A minibinder against tRNA(His) guanylyltransferase

The surface covered by the binder was a largely helical patch on tRNA(His) guanylyltransferase from Methanomicrobiales, where aromatic and aliphatic side chains lay among charged groups and short loops. The binder, 65 residues long, met it with its first and third helices. All structures, and every gain or loss of binding, were computed predictions that no experiment checked.

Target sequence: MKDREIFAGLSTTVPFVLRLDGRSFHRFSKDRYKKPYDKVFSDAMVKTARALVTDSGLSPSFAYTFSDEISLYVPAPVFDCRVEKLASVSAAFAASAFTLYAGASEPLAFDARVIPIEEGLFPAYLSWRQAEAWRNHMNGYAQKILQDEGVSPTNAQKQLDGMNAAALHEFAFSRGVNLALTPAWERRGICIYRDVVMRDGYNPIKDEKVSVERTIAVIDEDVPLFKSPEGTAWVLSKIR

Starting binder: MKYDLTLEELNFLIYRMFIALYDGDDEVYDILKAYGFDVKTLDELDILFDKFIDQYFEQEKEEEQ

Here is the predicted structure of the unmutated complex.
């Protein structure tokens, strides 16, 4: 019967990305959170991403989150790089953590993908996801504008279908909404990454204070454009 | 630093700079030059964008008095 486990040997190389997407989160969010953005929802996602960095056993060095999506950069082997293990553990941990942090009374789930990637291509991956965050941002505000005008969610989506990014931005601007003046975390997403700081410690053998290195998870809500030269360099500096 | 721009001018420039930062738009550089700003790179554009946003909110507060 062991031979029927035909995917058990499937593995990835390092580094790799784990991309997590919330399943059916629009239904969970519908009457629970402010549209187009709610800081309470975002904070639960950020706590989930931070817990994936610090507590999941996956050891990502960098996470990027927007909406119901999290991308994790994993630089070194974990779980023998087995794809089934990586996808199942990351998805299960994210679902458990988010359900706890959001205080949900019903089960929630994430999908997970394992994406092999060279270190030098990771800024391009993030630029691609940040562009999606930007489209999601404009679409969310345009939906809100139409629904405040009395348009049903279905008819609002129908009206917005086929609009490119510039058209969505111009639509909002024609209604007196400059999307550029929205909070940066709504437009650009949020990063979580490891950083090394010095903090006071104590040597119990010598009974003295010492200065020790401590790795922390930094939450960064003011991230650059990853496609810019400085944004690309910034990403590379964070993943080491 | 405070640029010599009205709220309406800031709002328009911020709107055009935002589109250019994500989709590319070489026209934004000519527009900014017409307002007296010589911007040549994406990094310079992003820096000025943030400064205009900061001034917009500061100036909005002042004009509500």
């Amino acid at each position: 019967m062991k031979d029927r486990e035909i995917f058990a040997g499937l593995s990835t190389t390092v580094p790799f990305v784990l991309r997590l997407d919330g399943r059916s989160f629009h239904r969970f969010s519908k009457d629970r959170y402010k549209k187009p953005y709610d800081k309470v929802f975002s904070d639960a996602m950020v706590k989930t991403a931070r817990a994936l960095v610090t507590d999941s056993g996956l050891s990502p060095s960098f996470a990027y989150t927007f909406s119901d999506e999290i991308s994790l950069y994993v630089p070194a082997p974990v779980f023998d790089c087995r794809v089934e293990k990586l996808a199942s553990v990351s998805a299960a941990f994210a679902a458990s953590a988010f359900t706890l942090y959001a205080g949900a009374s019903e089960p929630l789930a994430f999908d997970a993908r394992v994406i092999p990637i060279e270190e030098g291509l990771f800024p391009a991956y993030l630029s691609w996801r940040q562009a999606e965050a930007w489209r999601n941002h404009m679409n969310g505000y345009a939906q809100k504008i139409l629904q405040d005008e009395g348009v049903s969610p279905t008819n609002a989506q129908k009206q917005l279908d086929g609009m490119n990014a510039a058209a969505l931005h111009e639509f909002a601007f024609s209604r007196g909404v400059n999307l550029a003046l929205t909070p940066a975390w709504e437009r650009r997403g949020i990063c979580i990454y490891r950083d090394v700081v010095m903090r006071d410690g104590y040597n119990p053998i010598k009974d003295e204070k010492v200065s020790v290195e401590r790795t922390i998870a930094v939450i960064d809500e003011d991230v650059p454009l990853f496609k810019s030269p400085e944004g690309t360099a910034w990403v590379l500096s964070k993943i080491r | 630093m405070k640029y010599d721009l009205t709220l309406e001018e800031l709002n328009f420039l911020i709107y055009r700079m935002f589109i250019a930062l994500y989709d590319g738009d070489d026209e934004v550089y000519d527009i900014l030059k017409a307002y007296g700003f010589d911007v040549k790179t994406l990094d310079e554009l992003d820096i000025l964008f943030d400064k205009f946003i900061d001034q917009y909110f500061e100036q909005e507060k002042e004009e509500e008095q």

Each step applied one or two replacements to the incumbent, the best design up to that point. Below, residues numbered up to 65 belong to the binder, and those above 100 to the target.

The first step, Y56D, gave a far poorer predicted binder. Tyr56, in the third helix, had rested against the target's Leu181, and with aspartate there the binder could not be placed reliably. A short, charged side chain was probably a poor substitute for a ring covering a hydrophobic residue.

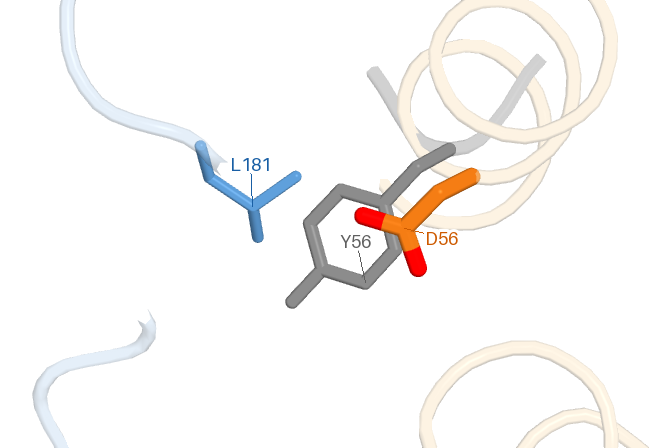
Y56D beside the target's Leu181, with the old side chain in gray, the new one in orange and the target residue in blue. Only one of the repeated predictions is pictured each time, with dashes for its possible hydrogen bonds; some don't hold up in repeat predictions, and the text doesn't count them.

With L21N/F49S the modelled interface deteriorated. Leu21, in the first helix, had lain against Leu225 and formed a backbone hydrogen bond with Lys227, whereas Asn21 only grazed Lys227. In the third helix, Phe49 had covered Ala180, but Ser49 found no steady partner. Tyr22 and Leu42 also lost their hold on Lys227. Both replacements exchanged nonpolar surface for a polar group, and either could have been responsible.

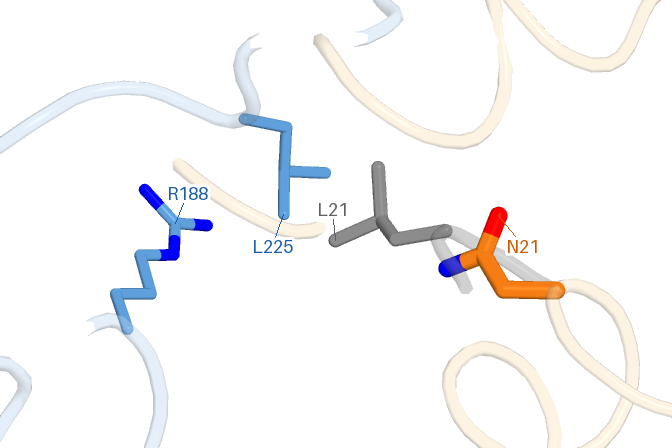
L21N, shown with the target's Arg188 and Leu225.

I53H/Y56P was far inferior by the score. Ile53 had only brushed Ala180, Leu181 and Arg187, while Tyr56 had covered Leu181; the variant had no dependable binding geometry. Proline removed the aromatic ring and may have disturbed the third helix, although its effect could not be separated from that of the histidine.

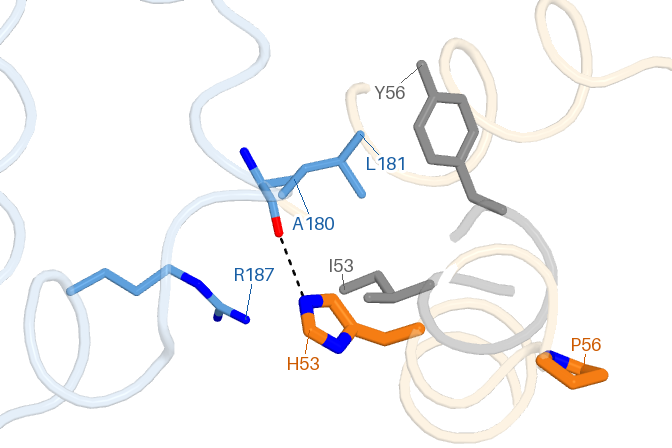
I53H/Y56P near the target's Ala180, Leu181 and Arg187.

F18L/L42K left predicted binding about level and was not kept. In the first helix, Leu18 retained the contacts of Phe18 with His169, Leu179, Ala180 and Arg187, and added Trp134. In the third, Lys42 gave up the packing of Leu42 against Lys227 and Ser228 and brought a positive charge near that lysine. Hydrogen bonds from Leu21 and Asp43 disappeared, while new ones joined Tyr22 to Arg188 and Asp23 to Trp134. Gains and losses may have cancelled.

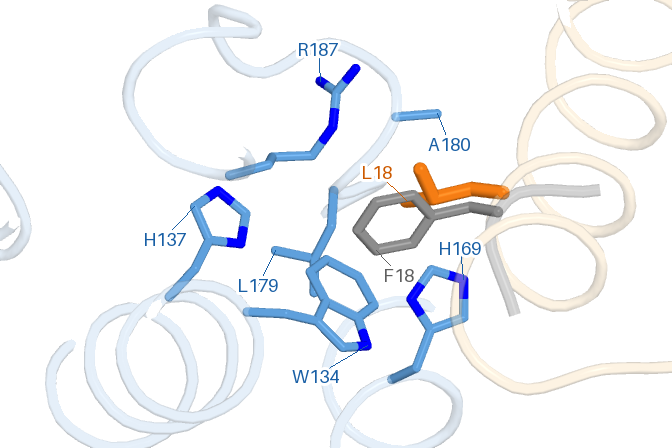
F18L among the target's Trp134, His137, His169, Leu179, Ala180 and Arg187.

L21K caused the modelled interface to deteriorate sharply. Lysine scarcely reached Leu225, the backbone hydrogen bonds from positions 21 and 22 to Lys227 were lost, and Phe18 parted from Arg187. This single replacement suggested that nonpolar packing at position 21 helped to seat the neighbouring residues as well.

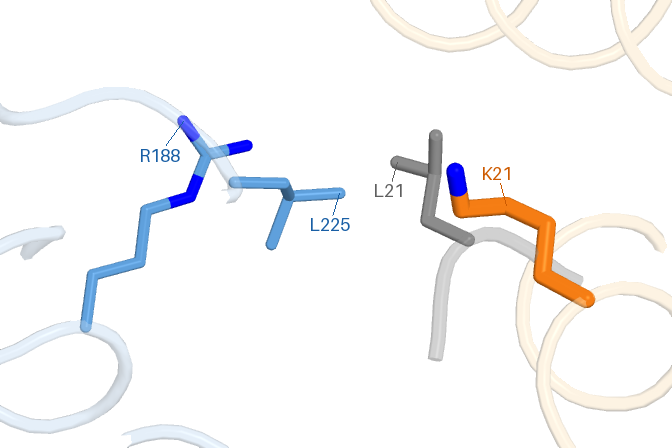
L21K with the target's Arg188 and Leu225.

F12Y produced a better predicted binder, which displaced the starting design as the incumbent. Neither phenylalanine nor tyrosine at this first-helix position touched the target steadily, but Ile19 gained a contact with Ala165. Any benefit from the added hydroxyl group therefore seemed to be indirect.

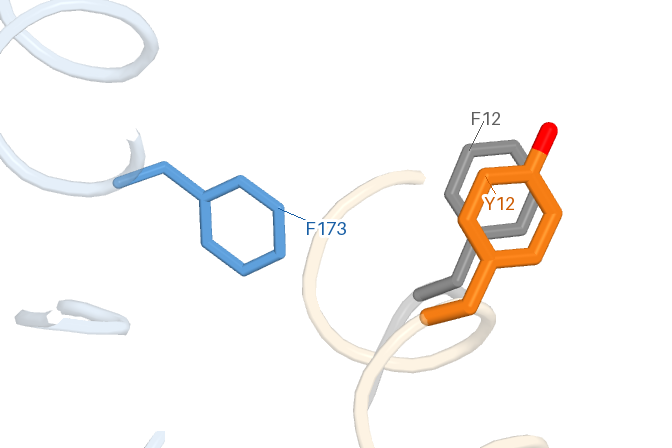
F12Y and the target's Phe173.

The modelled interface improved with F57H, and the replacement was carried forward. Phe57, in the third helix, had leaned on Leu181, which the histidine only skimmed. The contacts did not explain the gain, though a smaller, more polar ring may have suited a partly exposed position.

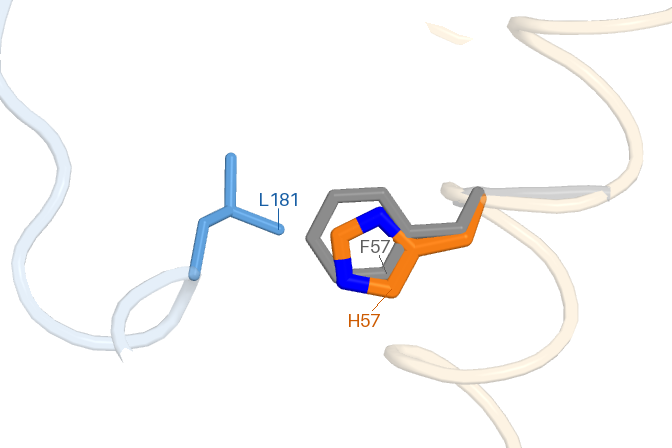
F57H next to the target's Leu181.

I47A made no appreciable difference by the score, and the incumbent stood. Neither side chain at this third-helix position had a lasting contact with the target, so shortening it presumably took little from the interface.

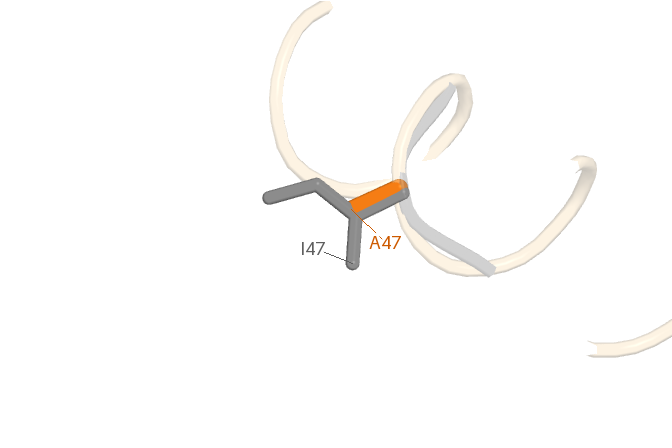
I47A, with no target residue near enough to be drawn.

D23E yielded a much poorer predicted binder. Asp23, in the first helix, had lightly touched Lys227; the longer glutamate lay against Ala165 instead. Ile19 lost its own contact with Ala165 and Phe18 lost Met138, although Leu21 gained packing against Leu225. Since the charge was unchanged, the extra methylene group may have carried the carboxylate into a patch better served by nonpolar residues.

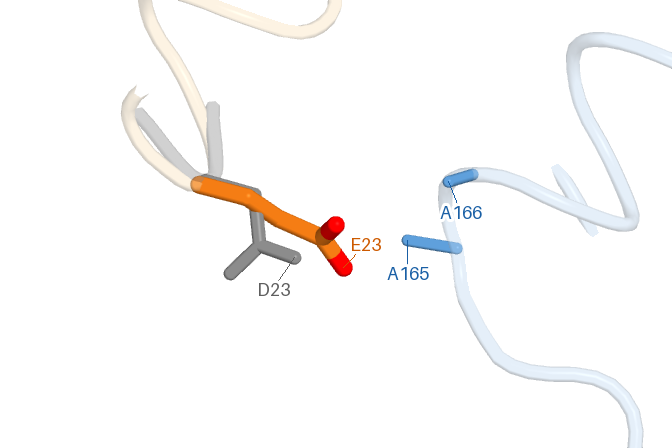
D23E beside the target's Ala165 and Ala166.

By the score, L21R was far inferior to the incumbent. The backbone hydrogen bond of Leu21 with Lys227 vanished, and the new arginine stood near the target's Arg188. Ile14, Tyr15 and Phe18 each lost an interaction farther along the helix. Repulsion between like charges was a plausible contributor, and lysine had fared similarly at this position.

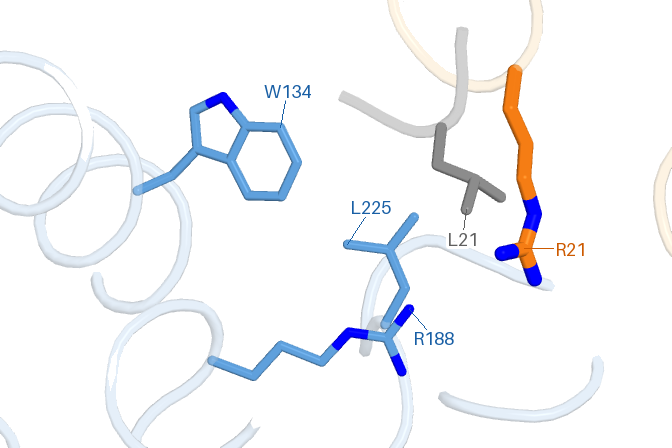
L21R with the target's Trp134, Arg188 and Leu225.

On the replacement I19V, the modelled interface deteriorated greatly. Ile19, in the first helix, had spanned Ala165, Ala166 and His169, but valine reached only His169. The backbone hydrogen bond between Tyr15 and His169 went too, as did the contact of Phe18 with Met138. The packing here was apparently close enough for a single carbon to matter.

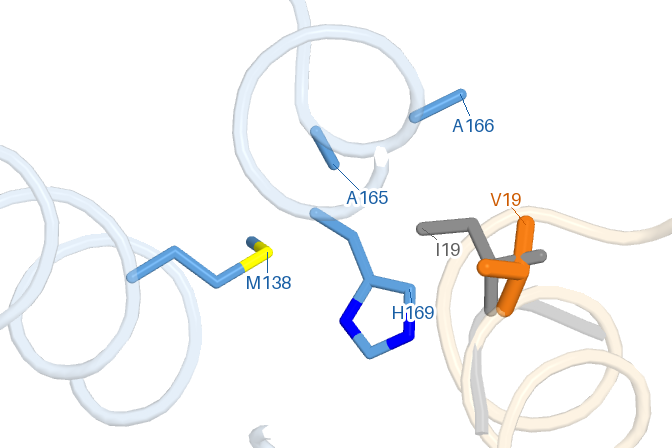
I19V among the target's Met138, Ala165, Ala166 and His169.

D46R was a far poorer predicted binder. Asp46, in the third helix, had formed a salt bridge with Arg188, and the arginine paired with Glu230 instead. Tyr12 and Tyr22 gained contacts, but Ile14 lost Ala180, Phe18 lost His137, and Tyr15 lost its backbone hydrogen bond with His169. The two salt bridges were evidently not interchangeable, perhaps because the new pairing shifted the binder on the site.

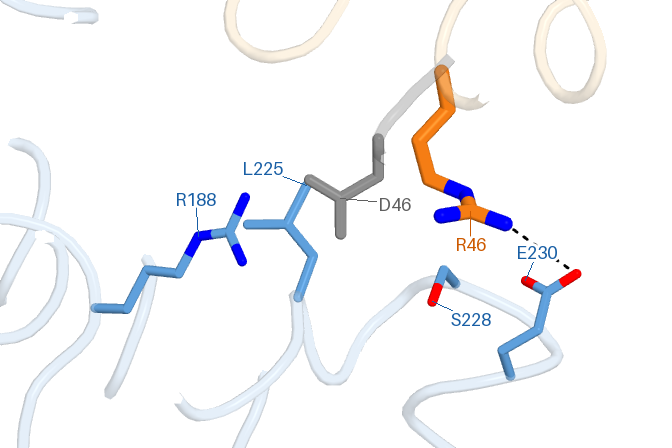
D46R with the target's Arg188, Leu225, Ser228 and Glu230.

I14T/E60K proved superior by the score and became the incumbent. Ile14, in the first helix, had contacted Ala180 and Leu181; Thr14 kept Leu181 and added a hydrogen bond to Asn178. In the third helix, Ile53 settled against Leu181 and His57 formed a hydrogen bond to its backbone, while position 60 had no steady contact before or after. Threonine, with both a methyl and a hydroxyl group, seemed suited to this mixed surface, but the charge reversal at position 60 could also have contributed.

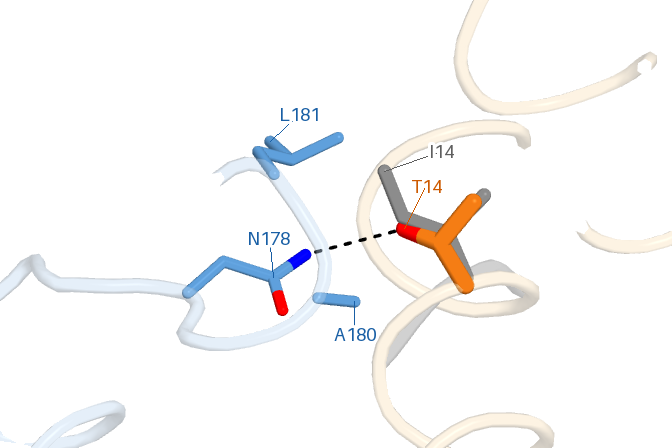
I14T beside the target's Asn178, Ala180 and Leu181.

After L21I/D43Q the modelled interface was about as good as before, and the pair was not retained. Ile21 preserved the contacts of leucine with Trp134 and Leu225 and the backbone hydrogen bond with Lys227. In the third helix, Gln43 lost the hydrogen bonds of Asp43 to Ser228 and the Glu230 backbone, but also removed a negative charge from beside Glu230. That relief, with a new salt bridge from Asp50 to Arg188, may have offset the loss.

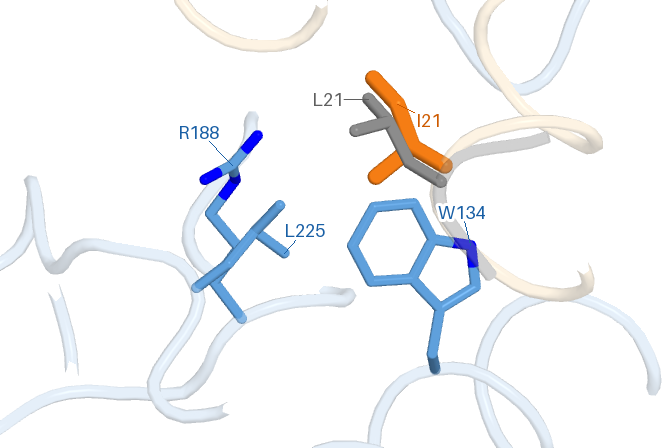
L21I with the target's Trp134, Arg188 and Leu225.

K2R was neither better nor poorer as a predicted binder, so the incumbent remained. It exchanged one positive side chain for another in a loop at the binder's amino terminus, where neither engaged the target steadily.

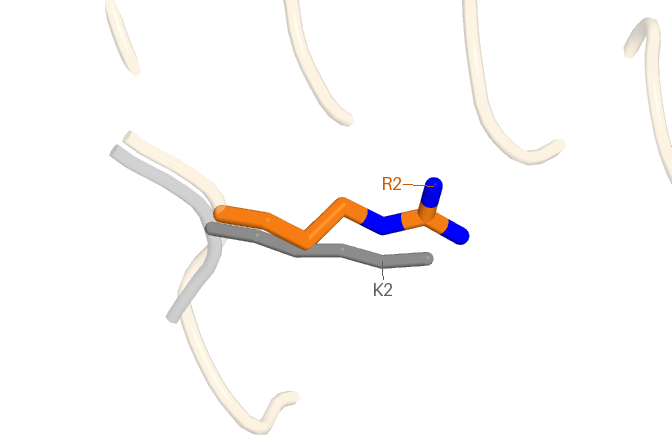
K2R, with no target residue within drawing range.

The best design overall was F12Y/I14T/F57H/E60K, a far better predicted binder than the starting sequence.

Final binder: MKYDLTLEELNYLTYRMFIALYDGDDEVYDILKAYGFDVKTLDELDILFDKFIDQYHEQKKEEEQ

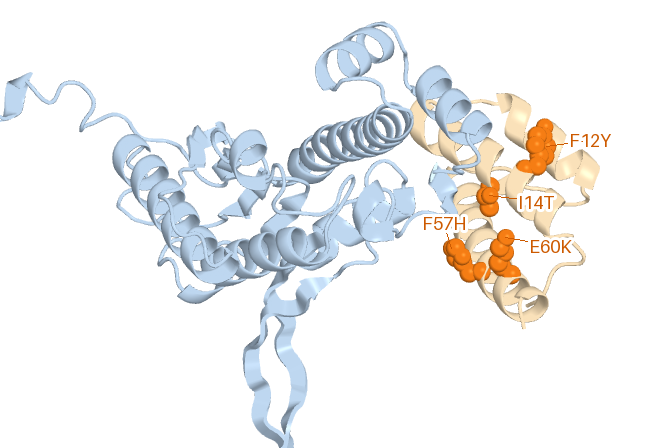
The whole final complex, with the target in pale blue, the binder in pale orange and the side chains that differ from the start as orange spheres.

Against this target, the predictions favored a first helix with a closely fitted hydrophobic face. Tyr15 lay against His169 and Phe173, Phe18 and Tyr22 against Trp134 and Met138, and Ile19 across Ala165 and Ala166. Position 21 called for a branched nonpolar side chain beside Leu225. Isoleucine there and leucine at 18 were tolerated, each as part of a pair. Beside this face, Asn11 and Thr14 supplied hydrogen bonds to Asn178.

On the third helix, the predictions favored an acid at 46 opposite Arg188, and an aromatic ring at 56 with histidine at 57 around Leu181. They disfavored positive charge at 21 or 46, loss of the ring at 56, and polar residues at 21 and 49 together. Even conservative changes, shortening Ile19 or lengthening Asp23 by one carbon, carried a large predicted cost.